An antibody against the bacterial glycine cleavage system H protein faces a mixed surface. At this site, greasy valines, leucines and a phenylalanine lie among acids and lysines, so the binder has to cover nonpolar patches without stranding charges away from water or a partner.

The target sequence: MKYTEEHEWLRVDGDLVVVGITAHAAEQLGDVVFVELPEPETQAAQGDEVCVIESVKAASDILAPLDGEIVEVNEKLLKSPGLVNEDPLGTWFFKMKIDDMSVLDDFMDEDAYNEMIG

The starting antibody Fv: VH: QVQLQQWGAGLLKPSETLSLTCAVYGGSIDFHWLSWIRQPPGKGLEWIGEIFQARRTYYNPSLKSRVTMSVDTSKNQFSLKVSSVTAADTAVYFCARSELGYDAMDVWGKGTTVTVSS VL: QSVLTQPPSASGTPGQRVSISCSGSSSIMRSNFVWWYQQLPGTAPKLLIFADDERPSGVPDRFSGSKSGTSASLAISGLRSEDEADYYCAAYDGKLRSDVFGTGTKVTVL

Structure prediction before any mutation:
Amino acid sequence: MKYTEEHEWLRVDGDLVVVGITAHAAEQLGDVVFVELPEPETQAAQGDEVCVIESVKAASDILAPLDGEIVEVNEKLLKSPGLVNEDPLGTWFFKMKIDDMSVLDDFMDEDAYNEMIG
Amino acid sequence: QVQLQQWGAGLLKPSETLSLTCAVYGGSIDFHWLSWIRQPPGKGLEWIGEIFQARRTYYNPSLKSRVTMSVDTSKNQFSLKVSSVTAADTAVYFCARSELGYDAMDVWGKGTTVTVSS
Amino acid sequence: QSVLTQPPSASGTPGQRVSISCSGSSSIMRSNFVWWYQQLPGTAPKLLIFADDERPSGVPDRFSGSKSGTSASLAISGLRSEDEADYYCAAYDGKLRSDVFGTGTKVTVL
Repeated sequence: MKYTEEHEWLRVDGDLVVVGITAHAAEQLGDVVFVELPEPETQAAQGDEVCVIESVKAASDILAPLDGEIVEVNEKLLKSPGLVNEDPLGTWFFKMKIDDMSVLDDFMDEDAYNEMIG
Repeated sequence: QVQLQQWGAGLLKPSETLSLTCAVYGGSIDFHWLSWIRQPPGKGLEWIGEIFQARRTYYNPSLKSRVTMSVDTSKNQFSLKVSSVTAADTAVYFCARSELGYDAMDVWGKGTTVTVSS
Repeated sequence: QSVLTQPPSASGTPGQRVSISCSGSSSIMRSNFVWWYQQLPGTAPKLLIFADDERPSGVPDRFSGSKSGTSASLAISGLRSEDEADYYCAAYDGKLRSDVFGTGTKVTVL
């Protein structure tokens, strides 16, 4: 599993990259009450705002971690956003198809991520 | 403890507009899904629609052209309008508020009987 | 055209276990949670089960929910006369962008 500086986790599932937010990010947000997901078949550039996540404390955007196509979204989050707090590592937001999976080697592993958040 | 009180005209003529209001006491409408559900005499429950902070609204497709929901955060109230009513709109109408973080209707109003004359 | 199908009725004697099924399309049942509501005669519905199998505070543990494949189930163990009510499943249908209620099951305590 790989991690971004924006507190996303990235997991490979076949030819897709599965994206969610870390337990640290979920804890910092507090009780999640609203999630907006992108439409499937959306082309995204790295850094594009693709999801909105809102808690009782704060609102944030989830950024596309990579250039690629968003091919699948986790529909359960539209009606059950609290899953993000209950199981952040098991609760994915979207899946991306990307051209070059080797770019994942540039992201942090768990030890590097844990060092970054202190 | 959270309670919902609802009101509106209970007797309408065909072609009139049904207007119902629901007030929340002992809690907030903020960060909750807010719903209207109806039940024709002797029949099951029919979901009408739901709204989250006037940002996301879902309506039953069979009613969508005639239904409008709104929220008034300053009064802690939400409302339903159903235009062009017919005898088929005769039902008990319930308002409801969800649990935080889930679209499960935890608190319900007592219902308003609406009769559309022939 | 989404339909969550329930048996129209179920019955048992006090102390028995009664189960109510709720069947829907795989797109609904695999993609979304199922909720259950109890409606006592002449009253508003009450949330009984959410997220397939979770009980809200105040709901007795003799009520349980489960989901497998395209079918969800509500079980009432230790049936009591106050359990005589209508029971509805519900789920979100992503194709319609709409919640849907099941057809309803009347439980009778004999």

All structures and binding effects here are computed, and none has been measured. Residues are numbered sequentially along each chain. Binder residues are marked heavy or light, and the rest belong to the target.

## Variant 1: light D93P

Problem: What happens when light D93P replaces an acid in CDR-L3 with a rigid proline?

Solution: The variant ranks about the same, so the starting design stays. Neither residue makes lasting contact with the target, which may explain the tolerance, although a few contacts rearrange elsewhere.

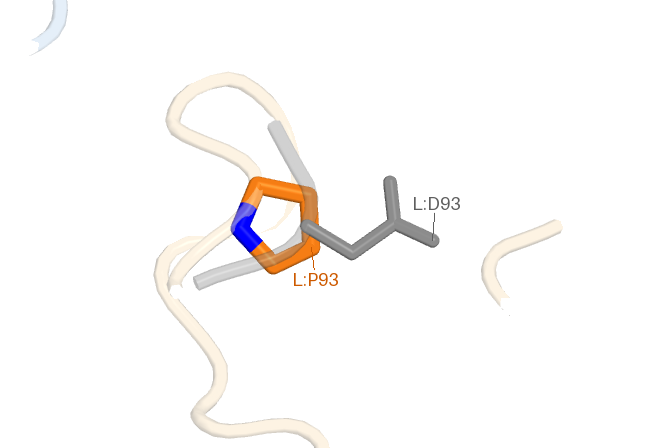
Light D93P, with the old side chain gray and the new one orange; target residues, blue in these close-ups, are too distant to appear here. Only one of the repeated predictions is pictured each time, with dashes for its possible hydrogen bonds; a bond that most other predictions lack is treated as absent in the text.

## Variant 2: light S98A

Problem: Does removing a CDR-L3 hydroxyl through light S98A matter?

Solution: The change is computed to be neutral and is not kept. Neither serine nor alanine engages the target steadily, so the hydroxyl seems dispensable.

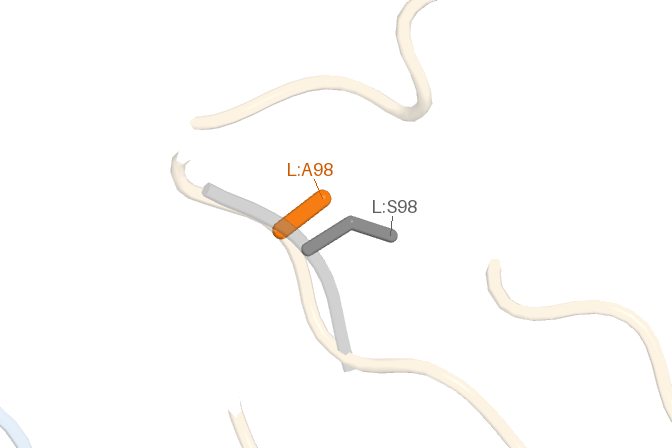
Light S98A, with no target residue near enough to draw.

## Variant 3: heavy L100R

Problem: How does the design fare when heavy L100R swaps a greasy CDR-H3 side chain for a positive one?

Solution: It outperforms the start by a wide margin in silico and becomes the best design so far. Leucine lies against target D31, V33 and V56, while arginine keeps only V33. Elsewhere, heavy W33 reaches target F34, and heavy R56 trades a hydrogen bond to the V35 backbone for a salt bridge with E54.

A positive charge may suit the neighborhood of acidic D31, but no salt bridge forms there in this model, so the contacts explain the large gain only partly.

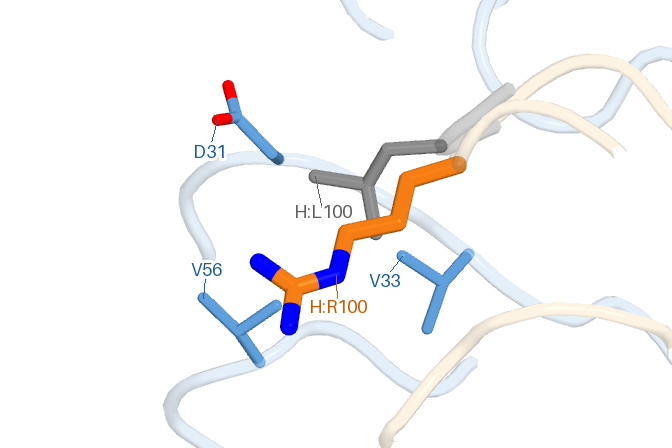
Heavy L100R beside target D31, V33 and V56.

## Variant 4: heavy R56H/G101V, light N32Q

Problem: What comes of combining heavy R56H/G101V, in CDR-H2 and CDR-H3, with light N32Q in CDR-L1?

Solution: The combination ranks better, and all three changes carry forward. Heavy V101 keeps glycine's backbone hydrogen bond with target G82 and adds packing against E86. Heavy H56 stays on F34, with a hydrogen bond to E54 replacing the salt bridge. Light N32 hydrogen-bonds to E75, whereas the longer light Q32 bonds to that residue's backbone and rests against it.

The binder also shifts: heavy R100 gains a salt bridge with target D31, and heavy E50 loses one with K79. This variant alone cannot apportion the credit.

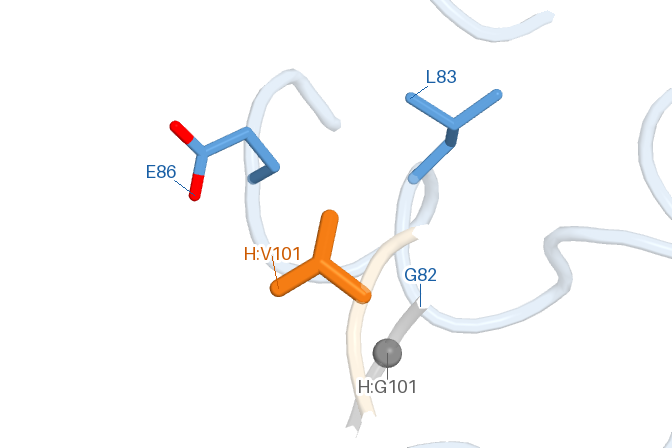
Heavy G101V near target G82, L83 and E86, with the old binder overlaid on the new pose.

## Variant 5: heavy F31G

Problem: What is the effect of heavy F31G, which strips an aromatic ring from CDR-H1?

Solution: It is computed to be favorable and joins the best design so far. Phenylalanine leans on target V56, while glycine only grazes V33 and V56. No new packing explains the gain; perhaps the ring fits the shifted pose awkwardly, or glycine lets the loop relax.

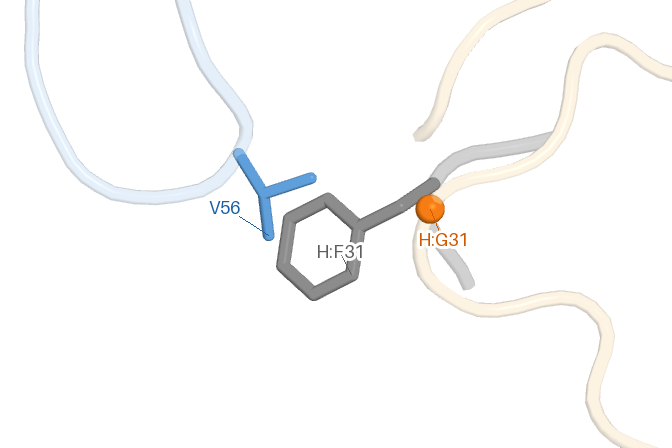
Heavy F31G next to target V56.

## Variant 6: heavy R55Q/V101L, light S31N

Problem: How do heavy R55Q/V101L, in CDR-H2 and CDR-H3, and light S31N in CDR-L1 perform together?

Solution: They underperform badly in silico and are dropped. Heavy R55 forms a salt bridge with target E54 and hydrogen bonds to the S55 and V56 backbones, but glutamine merely brushes E54. Heavy L101 keeps its backbone bond while packing against G82 instead of E86. Light N31 stays on E75 and adds a backbone bond with K76. Losing the arginine network is a plausible cost, though it is not tested alone.

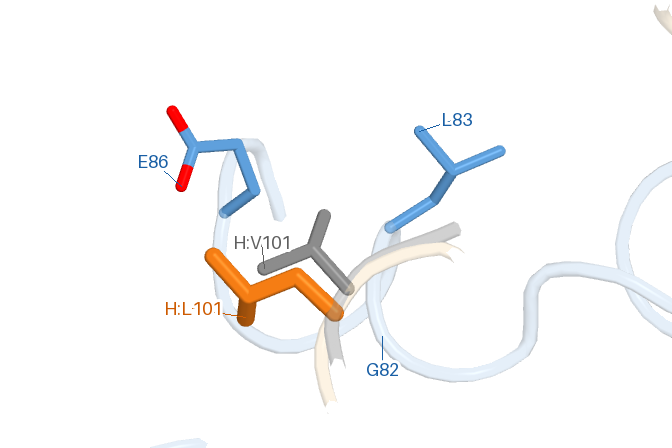
Heavy V101L with target G82, L83 and E86.

## Variant 7: light G94I

Problem: What does a branched, nonpolar side chain do in CDR-L3, as in light G94I?

Solution: It is expected to hurt, so glycine stays. Isoleucine settles against target E75 and L78, where glycine hardly reaches L78. However, heavy Y58 and light R97 lose their packing against F34, and heavy Y102 loses it against S80. The local gain seems to disturb the wider fit.

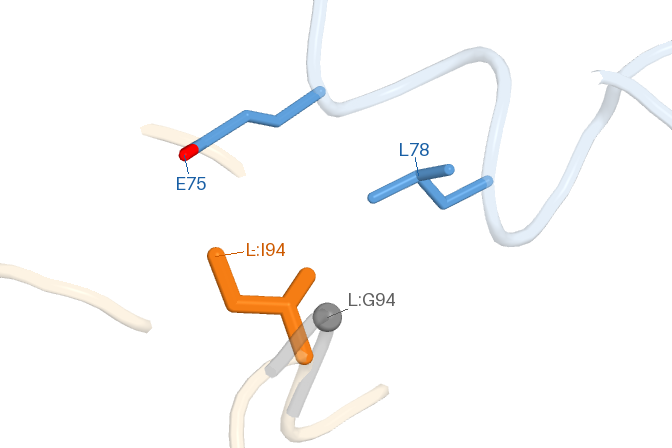
Light G94I beside target E75 and L78.

## Variant 8: heavy Y58W/R100I, light Y92W

Problem: Heavy Y58W/R100I and light Y92W enlarge rings in CDR-H2 and CDR-L3 and remove a CDR-H3 charge. What follows?

Solution: The variant ranks far worse and is set aside. Heavy I100 presses a nonpolar group against target D31 where arginine offers a salt bridge. Light W92 holds K79 but loses L78, and heavy W58 covers F34 as tyrosine does. Depriving D31 of its partner probably contributes, but the tryptophans may share the blame.

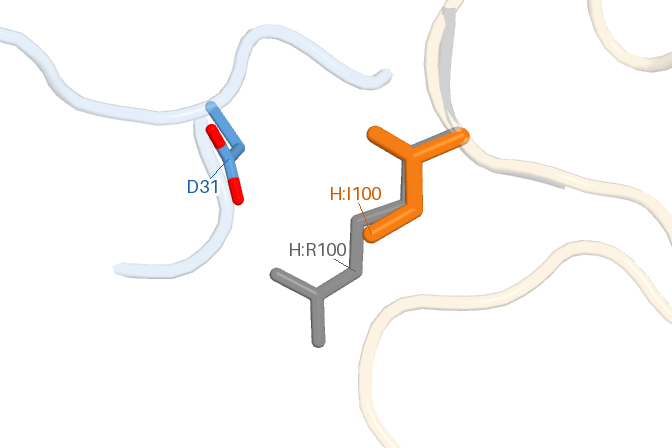
Heavy R100I next to target D31.

## Variant 9: heavy Y102K

Problem: How does heavy Y102K, a flexible cation in place of a CDR-H3 ring, compare?

Solution: The change is computed to be strongly unfavorable and is not kept. Tyrosine lies across target S80 and L83, and its backbone hydrogen-bonds to S80. Lysine finds no stable partner, even with acidic E86 nearby. Its neighbors, heavy V101 and heavy D103, also lose contacts, suggesting that the ring helps seat the loop.

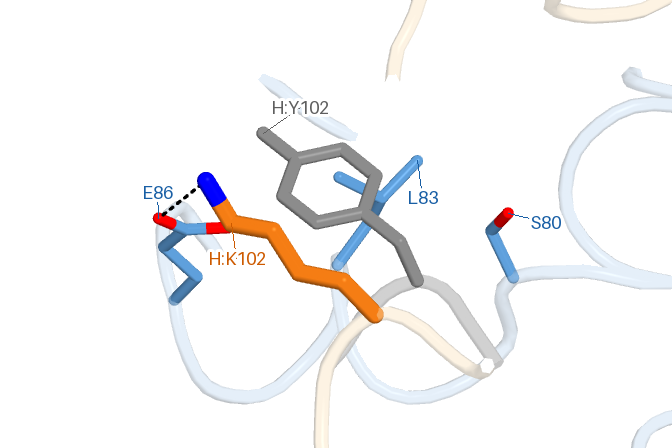
Heavy Y102K with target S80, L83 and E86.

## Variant 10: heavy V101G

Problem: What if heavy V101G alone restores the starting glycine in CDR-H3?

Solution: The reversal ranks far worse, so valine remains. The backbone bond with target G82 survives, but packing against E86 goes. Heavy W33 and heavy R55 also lose their hydrogen bonds to the target backbone, and the returning salt bridge from heavy E50 to K79 does not compensate. This isolates valine as important in the current design, possibly because it steadies the whole pose.

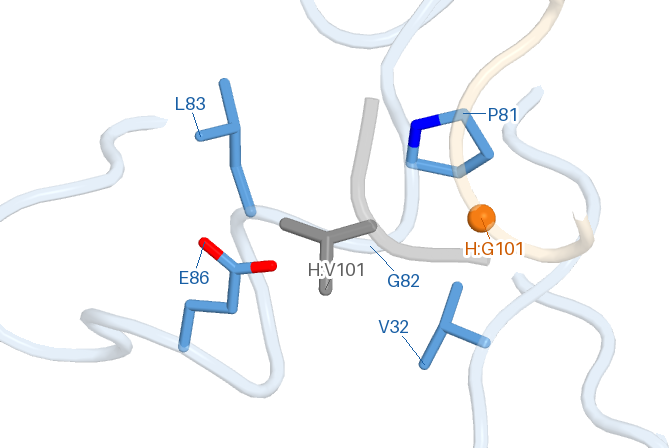
Heavy V101G among target V32, P81, G82, L83 and E86.

## Variant 11: heavy V101M, light Y92F/R97G

Problem: Where does heavy V101M in CDR-H3 lead when paired with light Y92F/R97G in CDR-L3?

Solution: The set is expected to hurt greatly and is discarded. Methionine, like leucine, keeps the backbone bond but packs against target G82 instead of E86. Light F92 preserves the contacts with L78 and K79. Light G97 gives up both arginine's packing against F34 and its hydrogen bond to the V35 backbone. The losses at either heavy 101 or light 97 could be responsible.

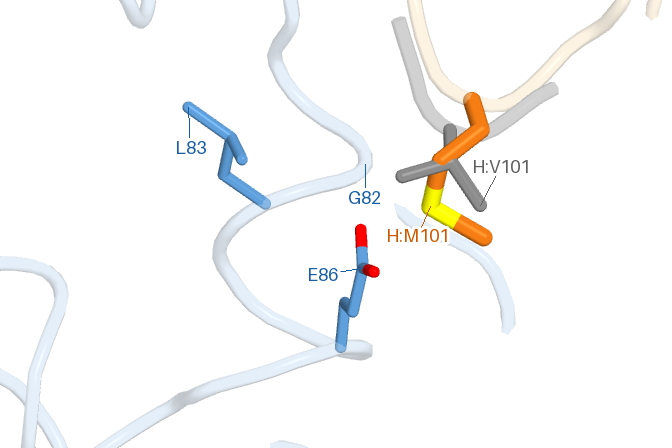
Heavy V101M near target G82, L83 and E86.

## Variant 12: light S27R

Problem: Does adding a positive charge to CDR-L1 with light S27R make a difference?

Solution: The ranking hardly moves, and serine stays. Both side chains only skim target E75. An opposite charge at the rim apparently offers little when it forms no steady pair.

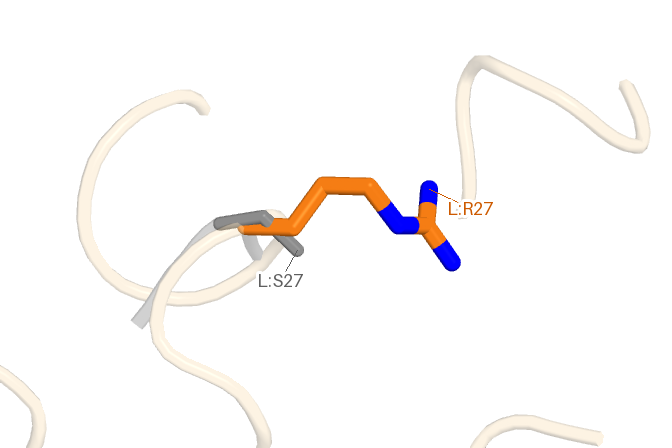
Light S27R, with no target residue close enough to show.

## Variant 13: heavy V101G/D103A, light Q32N

Problem: What results from shortening three side chains, through heavy V101G/D103A in CDR-H3 and light Q32N in CDR-L1?

Solution: The variant heavily underperforms the best design so far in silico and is dropped. Heavy G101 loses E86, heavy A103 retains a backbone bond and packing with K79, and light N32 still contacts E75 but no longer bonds to its backbone. The pose moves, and heavy W33 and heavy R55 again lose their bonds to the target backbone. Since heavy V101G alone ranks far worse, the cost of the other two changes is unclear.

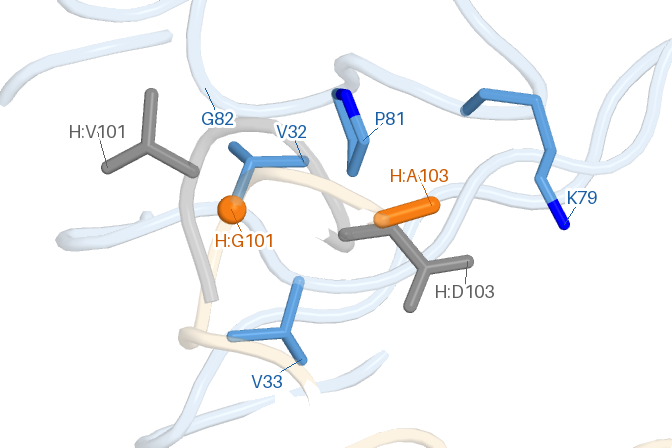
Heavy V101G/D103A with target V32, V33, K79, P81 and G82, the old binder overlaid on the new pose.

## Variant 14: light S31F

Problem: How does CDR-L1 take to an aromatic ring at light S31F?

Solution: The change is computed to be unfavorable and is left out. Both residues rest against target E75, and no contact is lost, so the contacts offer no clear explanation. A large nonpolar ring may shield the acid from water.

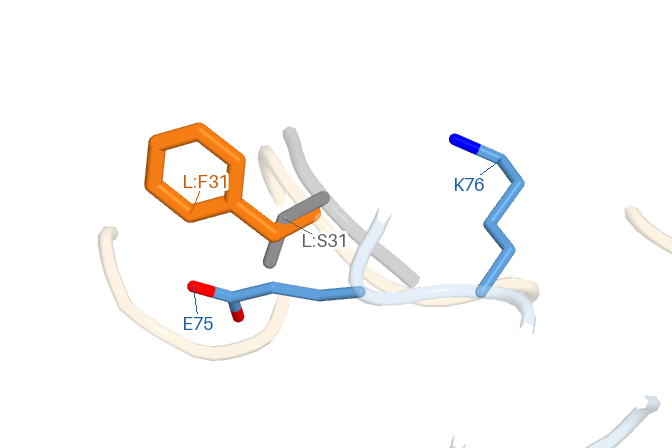
Light S31F beside target E75 and K76.

## Variant 15: heavy Y102T

Problem: Heavy Y102T keeps a hydroxyl in CDR-H3 but puts it on a smaller side chain. How does it rank?

Solution: It ranks far worse, and tyrosine stays. Threonine preserves the backbone hydrogen bond to target S80 but loses the packing against S80 and L83. Together with the lysine result, this suggests that the broad ring is what matters.

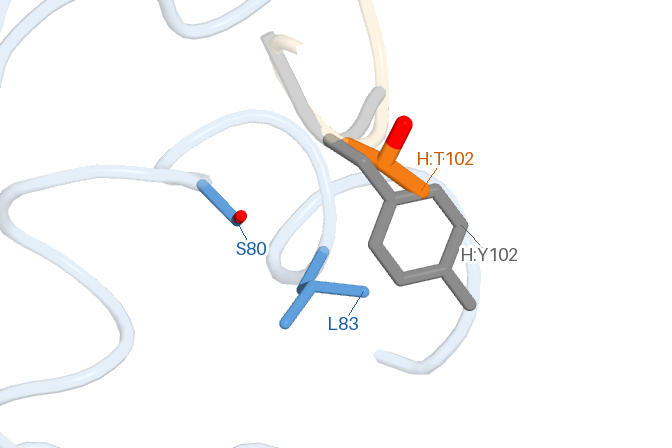
Heavy Y102T with target S80 and L83.

## What this target wants

The best design overall is variant 5, which carries heavy F31G/R56H/L100R/G101V and light N32Q. It ranks far better than the start, and its interface is predicted with confidence.

Its sequence: VH: QVQLQQWGAGLLKPSETLSLTCAVYGGSIDGHWLSWIRQPPGKGLEWIGEIFQARHTYYNPSLKSRVTMSVDTSKNQFSLKVSSVTAADTAVYFCARSERVYDAMDVWGKGTTVTVSS VL: QSVLTQPPSASGTPGQRVSISCSGSSSIMRSQFVWWYQQLPGTAPKLLIFADDERPSGVPDRFSGSKSGTSASLAISGLRSEDEADYYCAAYDGKLRSDVFGTGTKVTVL

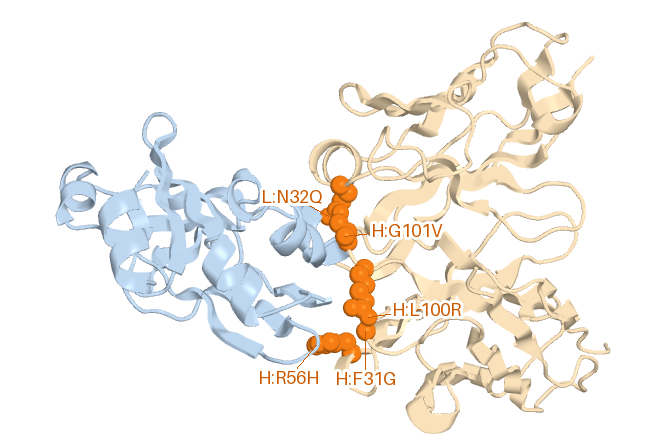
The final complex, with the target pale blue, the binder pale orange and the side chains that differ from the start as orange spheres.

The clearest predicted preferences lie in CDR-H3: arginine at heavy 100 facing target D31, compact, branched valine at heavy 101 against E86, and tyrosine at heavy 102 across S80 and L83. Each is supported by a single change. The loop's backbone adds hydrogen bonds to target K79, S80 and G82.

Around this core, the predictions favor side chains that hydrogen-bond to the target backbone: heavy W33 to V33, heavy R55 to S55 and V56, light Q32 to E75, and light R97 to V35. The rings of heavy H56 and heavy Y58 cover F34, while light Y92 flanks K79 and light D99 pairs with its charge. These roles rest on modelled contacts and combined changes, so they are less certain.

The predictions argue against glycine at heavy 101, lysine or threonine at heavy 102 and, more tentatively, longer side chains at heavy 101. They also favor small residues at heavy 31, light 31 and light 94, where nonpolar bulk ranks worse even though it touches the target.